# Substitutions in a nanobody against a DUF465 domain-containing protein

Target, a DUF465 domain-containing protein from Desulfovibrionales: MEQYELDLITKYGDQDPQIKELWEEHLSLERELERFANKPFLSPQEESQMKEIKKRKLAGKSKLQDLLEEYRKREA

Starting nanobody (VHH), numbered sequentially along the chain: QVQLQESGGGLVQAGGSLRLSCAASGTLSYILLTGWYRQAPGKEREFVATITSGGSTNYADSVKGRFTISRDNAKNTVYLQMNSLKPEDTAVYYCAVSRNPFARTASEFDYWGQGTQVTVSS

Modelled complex:
């Protein structure tokens, strides 16, 4: 996430439930990935779980960035 | 990894003032909310005040009008100015930060300082 995107989340997130929800999901998925990053070895099941979490995080980030772009255009 | 260091606590008489500081170091990009919590002996940790990276503030009703949270981005430091102190303000004060600017509970804060003691005598 770029700094200007973090600024938009902070500025508009209390008034836009979609921003808040997408950001909170993003943080939850990052916390899950951090658990895997602290392990020296992953089982095949853990590797599959990690890949699924990465996919969900990317999809949610894309939705959030599209929504934030609408707010960025209003400020331009 | 974020490290928080509180300072400015101490002993003060009722009606007095203290200013607490919370200096942050480490990986600071992603910290969108800083808050102060306090815990008196035998009680649960209690919300005091928060400030977002954009400067928006929120206060517990028990401290409104007496406490002011502020930030100095150049020093990566958040302050809590405590005026008109009362004995019931006696507690260990904790600085905490979150990647979630919408955090409303203590469990949503990712990093905590070690705390600084504030004691208000009659």
């Amino acid at each position: 996430m770029e700094q200007y995107e973090l600024d938009l989340i902070t500025k508009y997130g209390d008034q836009d439930p979609q921003i808040k929800e997408l950001w909170e999901e993003h943080l939850s998925l990052e916390r899950e990935l951090e658990r895997f990053a602290n392990k020296p070895f992953l089982s095949p099941q853990e590797e599959s779980q990690m890949k699924e979490i990465k996919k969900r995080k990317l999809a949610g980030k894309s939705k959030l960035q599209d929504l934030l772009e609408e707010y960025r255009k209003r400020e331009a | 990894q974020v490290q928080l260091q509180e300072s400015g606590g101490g002993l003060v008489q009722a009606g007095g003032s203290l200013r607490l500081s919370c200096a942050a170091s480490g990986t600071l990009s992603y910290i969108l909310l800083t808050g102060w919590y306090r815990q008196a002996p035998g009680k649960e940790r209690e919300f005091v005040a928060t400030i977002t990276s954009g400067g928006s503030t929120n206060y517990a009703d028990s401290v409104k009008g007496r406490f002011t949270i502020s930030r100095d981005n150049a020093k990566n430091t958040v302050y809590l100015q405590m005026n008109s102190l009362k004995p019931e303000d006696t507690a260990v004060y904790y600085c905490a930060v979150s990647r979630n600017p919408f955090a409303r509970t203590a469990s949503e804060f990712d990093y905590w300082g070690q705390g600084t003691q504030v004691t208000v005598s009659s």

All structures and binding effects described here were predicted by computer, and none was measured.

## CDR3 and CDR2 around target Thr10

With p.Pro101Thr in CDR3, the binder was predicted to bind far less tightly than the starting design. Binder Pro101 had rested against Thr10 on a target helix, whereas the variant could not be placed on the target with confidence. Proline restricts the backbone, so it may have held the loop in shape as well as supplying a contact. The starting design remained the current lead.

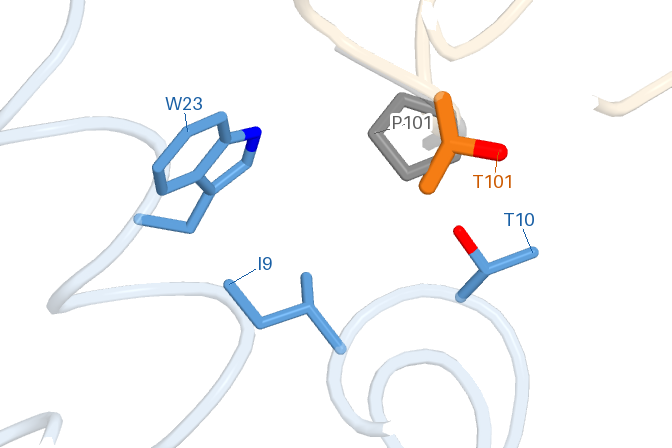
Close-up of p.Pro101Thr with target Ile9, Thr10 and Trp23, showing the old side chain in gray, the new one in orange and target residues in blue. Dashes in these pictures mark polar contacts in a single prediction; only those that persist from model to model count as bonds in the text.

For p.Thr52Asn in CDR2, the prediction was better binding. The old and new side chains both packed against target Thr10, but the neighboring binder Ser53 now formed a hydrogen bond to that threonine. The benefit may therefore have been indirect, with asparagine settling the loop so that its neighbor could reach a partner. This design became the current lead.

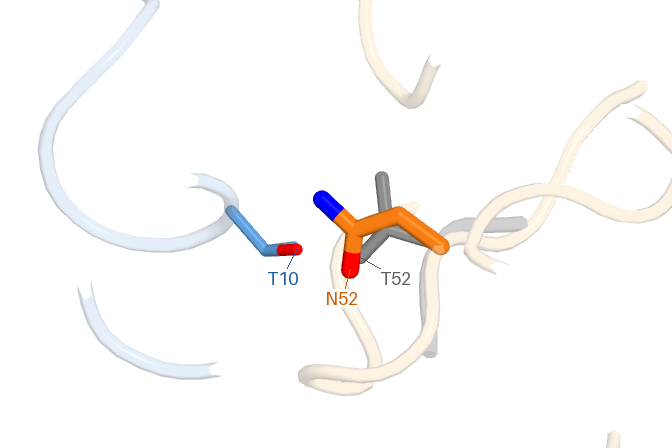
Close-up of p.Thr52Asn with target Thr10.

Compared with that lead, the binder carrying p.Gly54Val in CDR2 showed a gain in predicted affinity. Glycine had only grazed target Thr10, while valine packed against both Thr10 and Asp7. A salt bridge from binder Arg104 to target Asp14, seen in the starting design, also reappeared. A compact, branched side chain probably filled space that glycine had left empty on the helix surface. Val54 was carried forward together with Asn52.

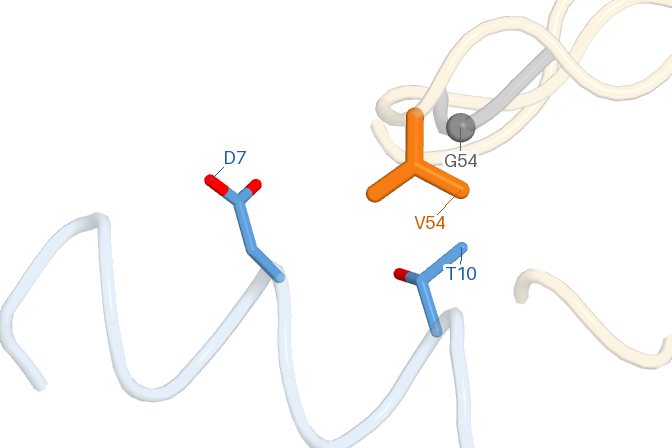
Close-up of p.Gly54Val with target Asp7 and Thr10.

## The loops around target Trp23

With p.Arg99Phe in CDR3, the binder was expected to bind about as tightly as the current lead. Arginine had formed a salt bridge with target Glu34 but also lay near the like-charged target Arg31. Phenylalanine gave up both interactions, keeping the backbone hydrogen bond to target Trp23 and the packing on target Leu27. Elsewhere, binder Tyr30 gained a hydrogen bond to the backbone of target Met1, and binder Asn100 stopped packing on target Glu24. The lost attraction and relieved repulsion may have roughly cancelled. The substitution was not kept.

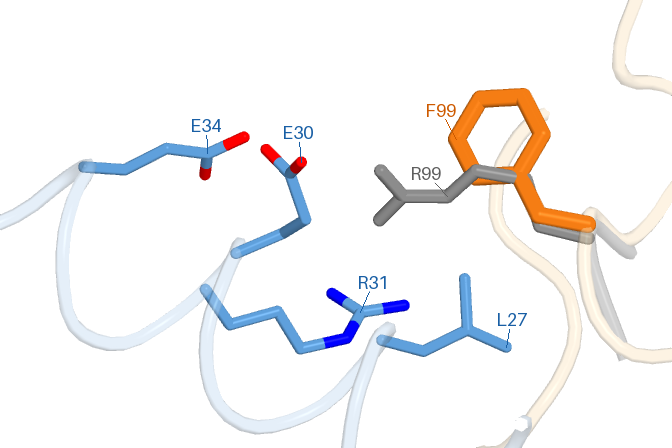
Close-up of p.Arg99Phe with target Leu27, Glu30, Arg31 and Glu34.

The p.Tyr30Leu variant, in CDR1, was predicted to bind about the same. Tyrosine had lain against target Leu6, Trp23 and Glu30, but leucine made no lasting contact, and the bridge from binder Arg104 to target Asp14 disappeared too. The contacts did not explain why these losses cost so little, a reminder that a residue can touch the target without contributing much. The current lead was unchanged.

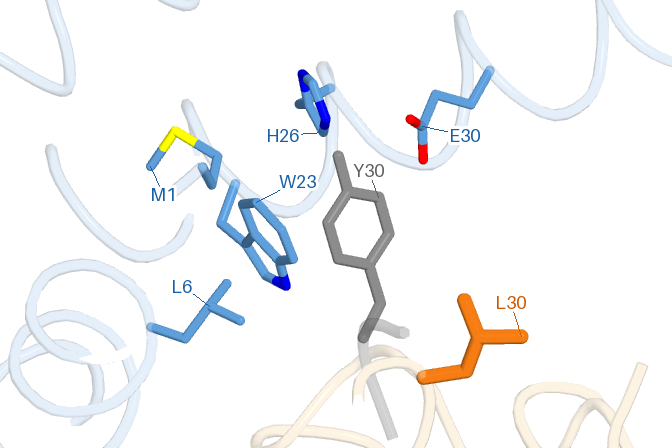
Close-up of p.Tyr30Leu with target Met1, Leu6, Trp23, His26 and Glu30.

The binder carrying p.Tyr30Val/p.Leu32Ser/p.Val54Tyr showed a large loss of predicted affinity and had no reliable bound arrangement. In the current lead, CDR1 residues Tyr30 and Leu32 both covered target Leu6 and Trp23, while Val54 sat against target Asp7 and Thr10. Serine is a poor substitute for leucine on a hydrophobic patch, and tyrosine needs much more room than valine. Any of the substitutions could have contributed, and none was kept.

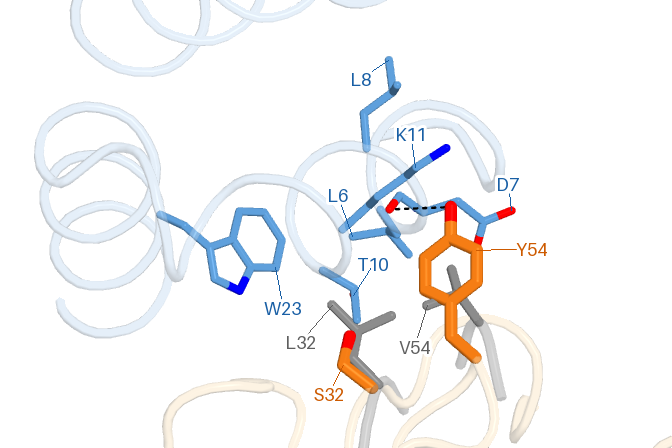
Close-up of p.Val54Tyr and p.Leu32Ser with target Leu6, Asp7, Thr10, Lys11 and Trp23.

With p.Leu32Gly/p.Val54Gly/p.Ala106Glu, the binder was predicted to bind far less tightly, and its position on the target was uncertain. The glycines removed the side chains that had met target Leu6 and Trp23, and Asp7 and Thr10, while glutamate added charge at a CDR3 position with no stable contact. This design and the previous one both lacked binder Leu32, which suggested that its packing mattered, although it was never changed alone. The current lead stood.

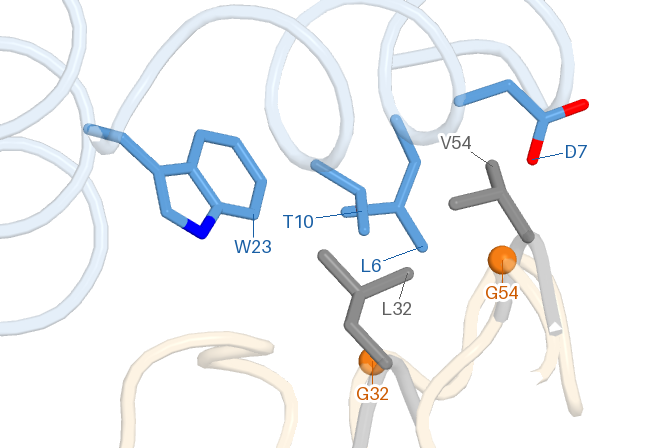
Close-up of p.Val54Gly and p.Leu32Gly with target Leu6, Asp7, Thr10 and Trp23.

## CDR3 beside target Lys20 and Glu24

For p.Phe102Leu, the computed result was weaker binding. Binder Phe102 had spread across target Ile9, Gly13, Asp14 and Lys20. Leucine kept the others but no longer reached Ile9, and binder Asn100 lost its packing on target Glu24. A glycine in a helix leaves an open surface, which a broad, flat ring probably covered better than a smaller aliphatic group could. Phenylalanine stayed.

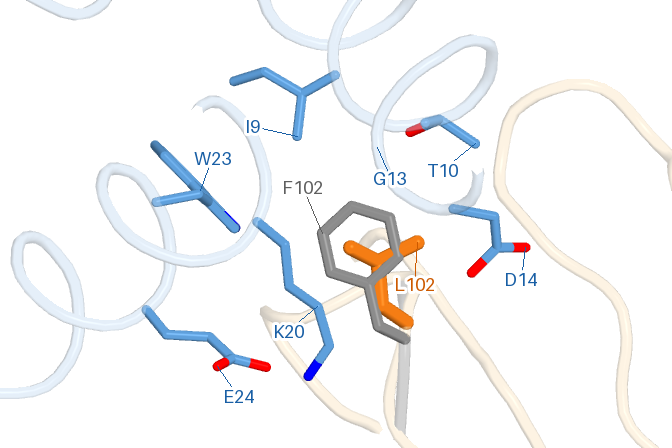
Close-up of p.Phe102Leu with target Ile9, Gly13, Asp14, Lys20 and Glu24.

Relative to the current lead, p.Phe102Ile brought a large drop in predicted affinity. Like leucine, isoleucine touched target Gly13, Asp14 and Lys20 but missed Ile9, and the packing of binder Asn100 on target Glu24 was again lost. The contacts did not show why it fared worse than leucine, though branching close to the backbone may have strained the loop. Hydrophobicity alone seemed insufficient here, and the design was set aside.

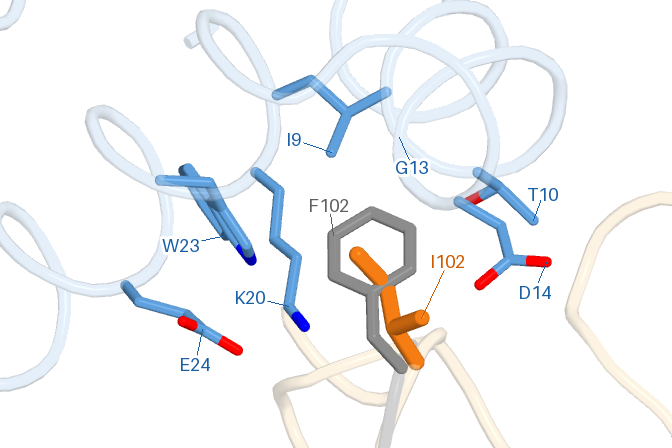
Close-up of p.Phe102Ile with target Ile9, Gly13, Asp14, Lys20 and Glu24.

With p.Asn100Glu, the binder was expected to bind less tightly. Asparagine had hydrogen-bonded to target Glu24 and packed against Glu24 and Leu27. Glutamate retained the Leu27 contact but replaced a hydrogen-bond donor with a negative charge facing another negative charge, a likely cause of the decline. The salt bridge from binder Arg99 to target Glu34 was also lost. Binder Glu108 no longer lay close to target Glu24, but that relief was apparently not enough. Asn100 was retained.

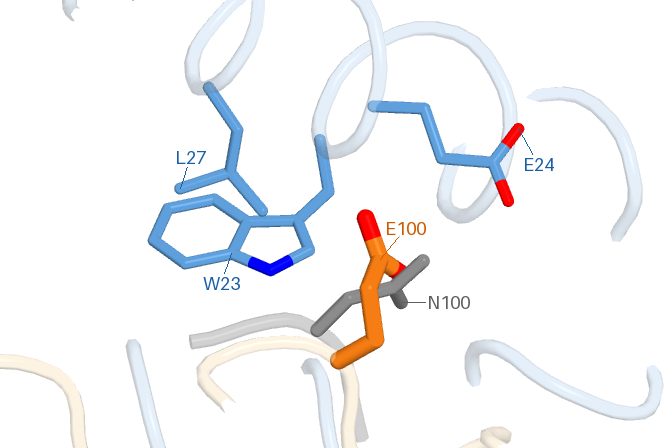
Close-up of p.Asn100Glu with target Trp23, Glu24 and Leu27.

## CDR2 and the region around target Asp7

On its own, p.Val54Tyr was predicted to weaken binding. Valine had packed on target Asp7 and Thr10, whereas tyrosine left both and lay against target Lys11. Binder Tyr30 gained a hydrogen bond to the backbone of target Met1, without rescuing the design. With glycine also less favorable than valine, position 54 seemed to suit a side chain big enough to reach the helix yet small enough to nestle against it. Valine remained in the current lead.

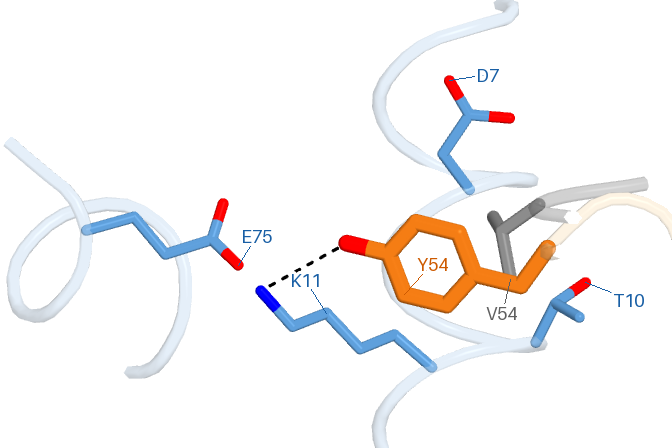
Close-up of p.Val54Tyr with target Asp7, Thr10 and Lys11.

The binder carrying p.Leu28Thr/p.Ser53Asn/p.Phe109Tyr showed a gain in predicted affinity. Positions 28 in CDR1 and 109 in CDR3 made no persistent target contact before or after. Binder Ser53 had hydrogen-bonded only to target Thr10, while asparagine bonded to Thr10, Asp7 and the backbone of Leu6, and also packed on Thr10. Binder Tyr30 gained a hydrogen bond to the target Met1 backbone and binder Phe102 added packing on target Thr10, although the bridge from binder Arg104 to target Asp14 was lost.

An amide can both donate and accept hydrogen bonds, making Asn53 a plausible source of the gain, but no design isolated it. All three substitutions passed into the new current lead.

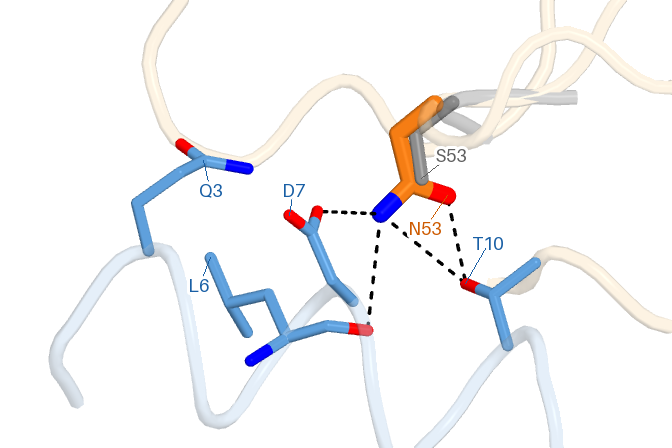
Close-up of p.Ser53Asn with target Gln3, Leu6, Asp7 and Thr10.

With p.Tyr30Ile/p.Asn53Tyr/p.Asn100Arg, the binder was predicted to bind far less tightly, and no dependable complex emerged. The design removed the tyrosine that had met target Met1, Leu6 and Trp23, the amide bonded to target Leu6, Asp7 and Thr10, and the amide bonded to target Glu24. Arginine might look like a natural partner for that glutamate, but both it and Tyr53 were much bulkier than the asparagines they replaced. Crowding was possible, though the effects could not be separated. The current lead was kept.

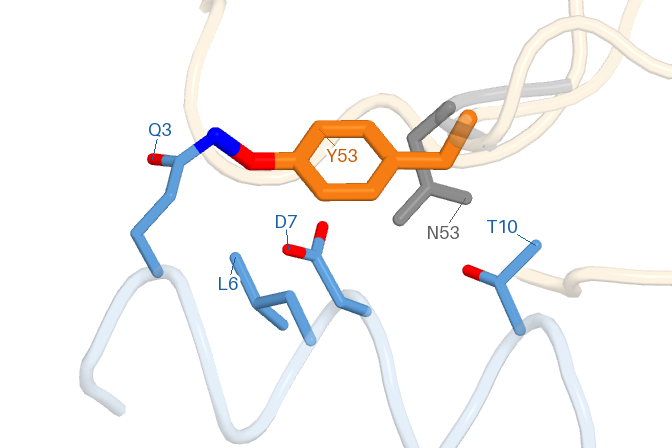
Close-up of p.Asn53Tyr with target Gln3, Leu6, Asp7 and Thr10.

## The flanks of CDR3 and the neighboring loops

Made on the updated lead, p.Arg99Phe was predicted to leave binding about the same. As before, the backbone hydrogen bond to target Trp23 and the packing on Leu27 survived, while the attraction to target Glu34 and the closeness to target Arg31 both disappeared. The matching result in two backgrounds suggested that the charge at binder position 99 gave little net benefit. The current lead kept its arginine.

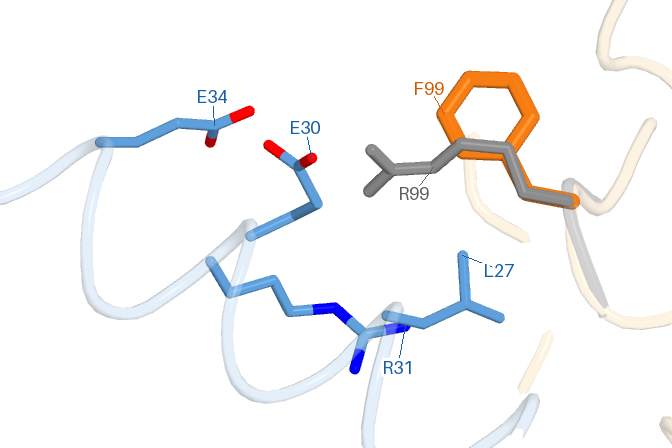
Close-up of p.Arg99Phe with target Leu27, Glu30, Arg31 and Glu34.

Compared with the current lead, p.Ser98Ala/p.Arg99Phe/p.Ala103Ile gave essentially no change in predicted affinity. Binder Phe99 again preserved the contacts with target Trp23 and Leu27. Its CDR3 neighbors at 98 and 103 did not engage the target with either their old or new side chains, so the added hydrophobic bulk apparently found nothing to cover. These substitutions were not adopted.

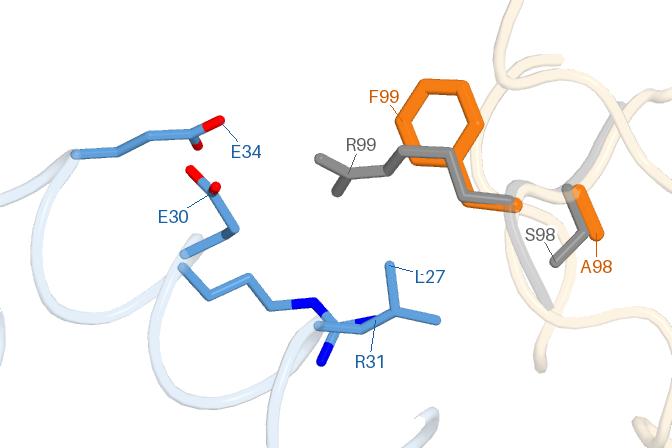
Close-up of p.Arg99Phe and p.Ser98Ala with target Leu27, Glu30, Arg31 and Glu34.

With p.Tyr30Gly/p.Ser56Gly/p.Ser98Ala, the binder was expected to bind about as tightly. Glycine at 30 gave up the hydrogen bond to the target Met1 backbone and all packing on target Met1, Leu6 and Trp23. Positions 56 in CDR2 and 98 in CDR3 remained out of steady contact, and binder Arg104 regained its bridge to target Asp14. That bridge may have compensated, but together with the earlier leucine variant, the result suggested that Tyr30 was dispensable. The current lead did not change.

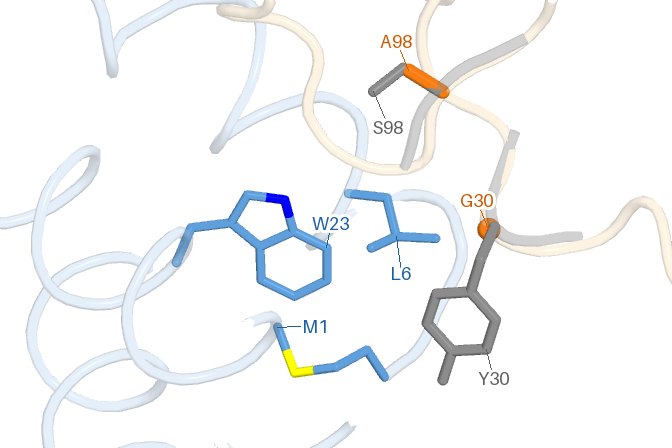
Close-up of p.Tyr30Gly and p.Ser98Ala with target Met1, Leu6 and Trp23.

For p.Tyr30Glu/p.Asn53Ala/p.Arg104Trp, the prediction was weaker binding. The binder's new Glu30 lost the tyrosine's contacts and sat near the target's own Glu30, pairing like charges. Binder Ala53 still packed on target Thr10 but lost the hydrogen bonds to Leu6, Asp7 and Thr10. Binder Arg104 had only brushed target Asp14, and tryptophan found no stable partner. Binder Phe102 also lost its packing on target Thr10. Repulsion and missing hydrogen bonds were both plausible causes, and the design was dropped.

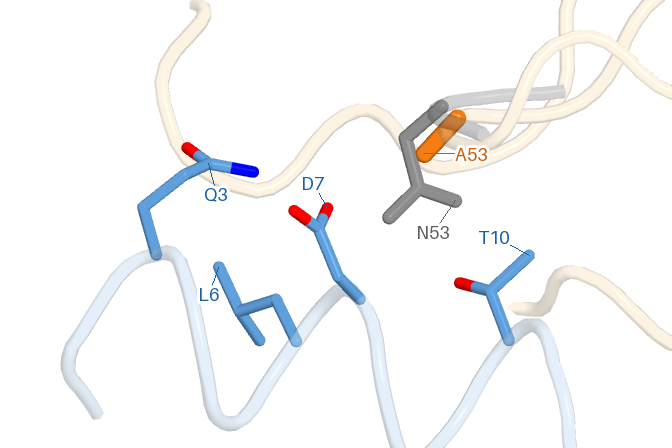
Close-up of p.Asn53Ala with target Gln3, Leu6, Asp7 and Thr10.

The binder carrying p.Ser107Glu showed about the same predicted affinity as the current lead. Neither side chain at this CDR3 position made sustained contact with the target. Unlike the glutamate placed at 100, this one probably lay too far from target charges to matter. It was not carried forward.

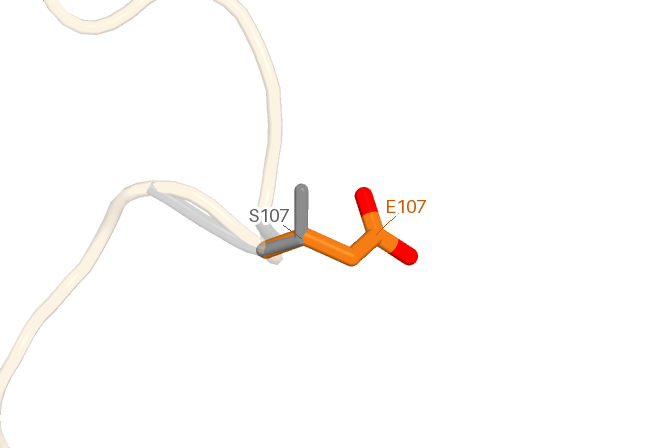
Close-up of p.Ser107Glu, with no target residue near enough to be drawn.

With p.Ser98Ala alone, the binder was predicted to bind about as tightly as the current lead. Neither serine nor alanine engaged the target, and the serine hydroxyl seemed unnecessary for supporting CDR3. This agreed with the combined designs that had included the same substitution. Serine was retained.

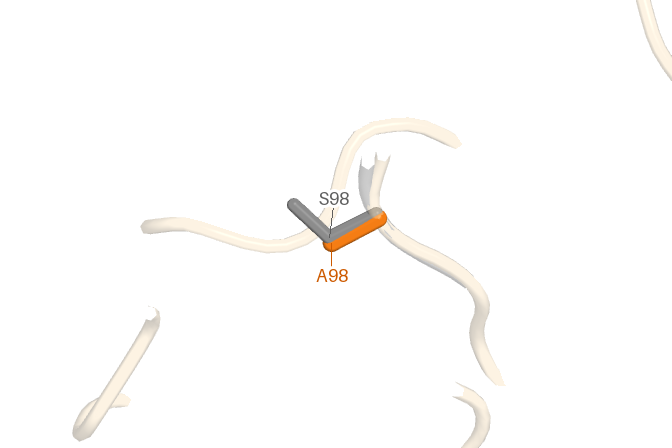
Close-up of p.Ser98Ala, with no target residue near enough to be drawn.

## The interface as a whole

The best design overall carried p.Leu28Thr/p.Thr52Asn/p.Ser53Asn/p.Gly54Val/p.Phe109Tyr. It was predicted to bind far better than the starting nanobody, and its interface was modelled with confidence.

Its sequence was: QVQLQESGGGLVQAGGSLRLSCAASGTTSYILLTGWYRQAPGKEREFVATINNVGSTNYADSVKGRFTISRDNAKNTVYLQMNSLKPEDTAVYYCAVSRNPFARTASEYDYWGQGTQVTVSS

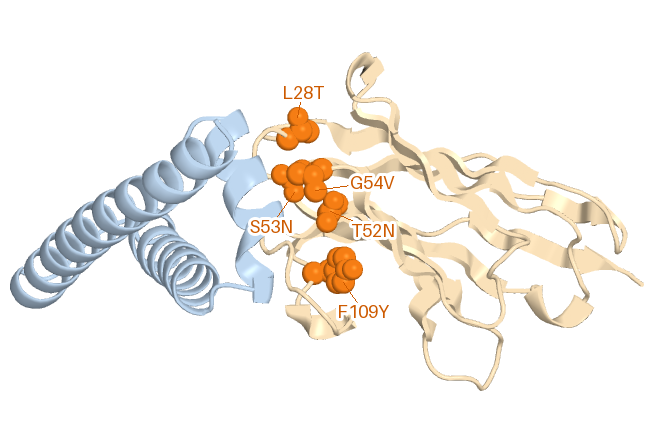
The whole final complex, with the target in pale blue, the binder in pale orange and the side chains that differ from the start as orange spheres.

The predictions favored a binder that closely surrounded target Thr10 and its helical neighbors. In CDR2, that meant asparagine at 52, a compact valine at 54 against target Asp7 and Thr10, and probably a small hydrogen-bonding amide at 53. In CDR3, they favored proline at 101, an aromatic ring at 102 spanning target Ile9, Gly13, Asp14 and Lys20, and a neutral hydrogen-bond donor at 100 facing target Glu24. Hydrophobic cover from binder Leu32 over target Leu6 and Trp23 also seemed worth keeping, though that evidence came only from combined substitutions.

There was more freedom at binder positions 30, 98 and 107, and position 99 accepted either arginine or phenylalanine while keeping its contacts with target Trp23 and Leu27. The salt bridge from binder Asp110 to target Arg31 was present in both the starting and best designs but was never tested. The predictions argued against trading Pro101 for threonine, replacing Phe102 with an aliphatic residue, putting either glycine or a bulky ring at 54, and placing a negative charge opposite target Glu24 or, less certainly, target Glu30.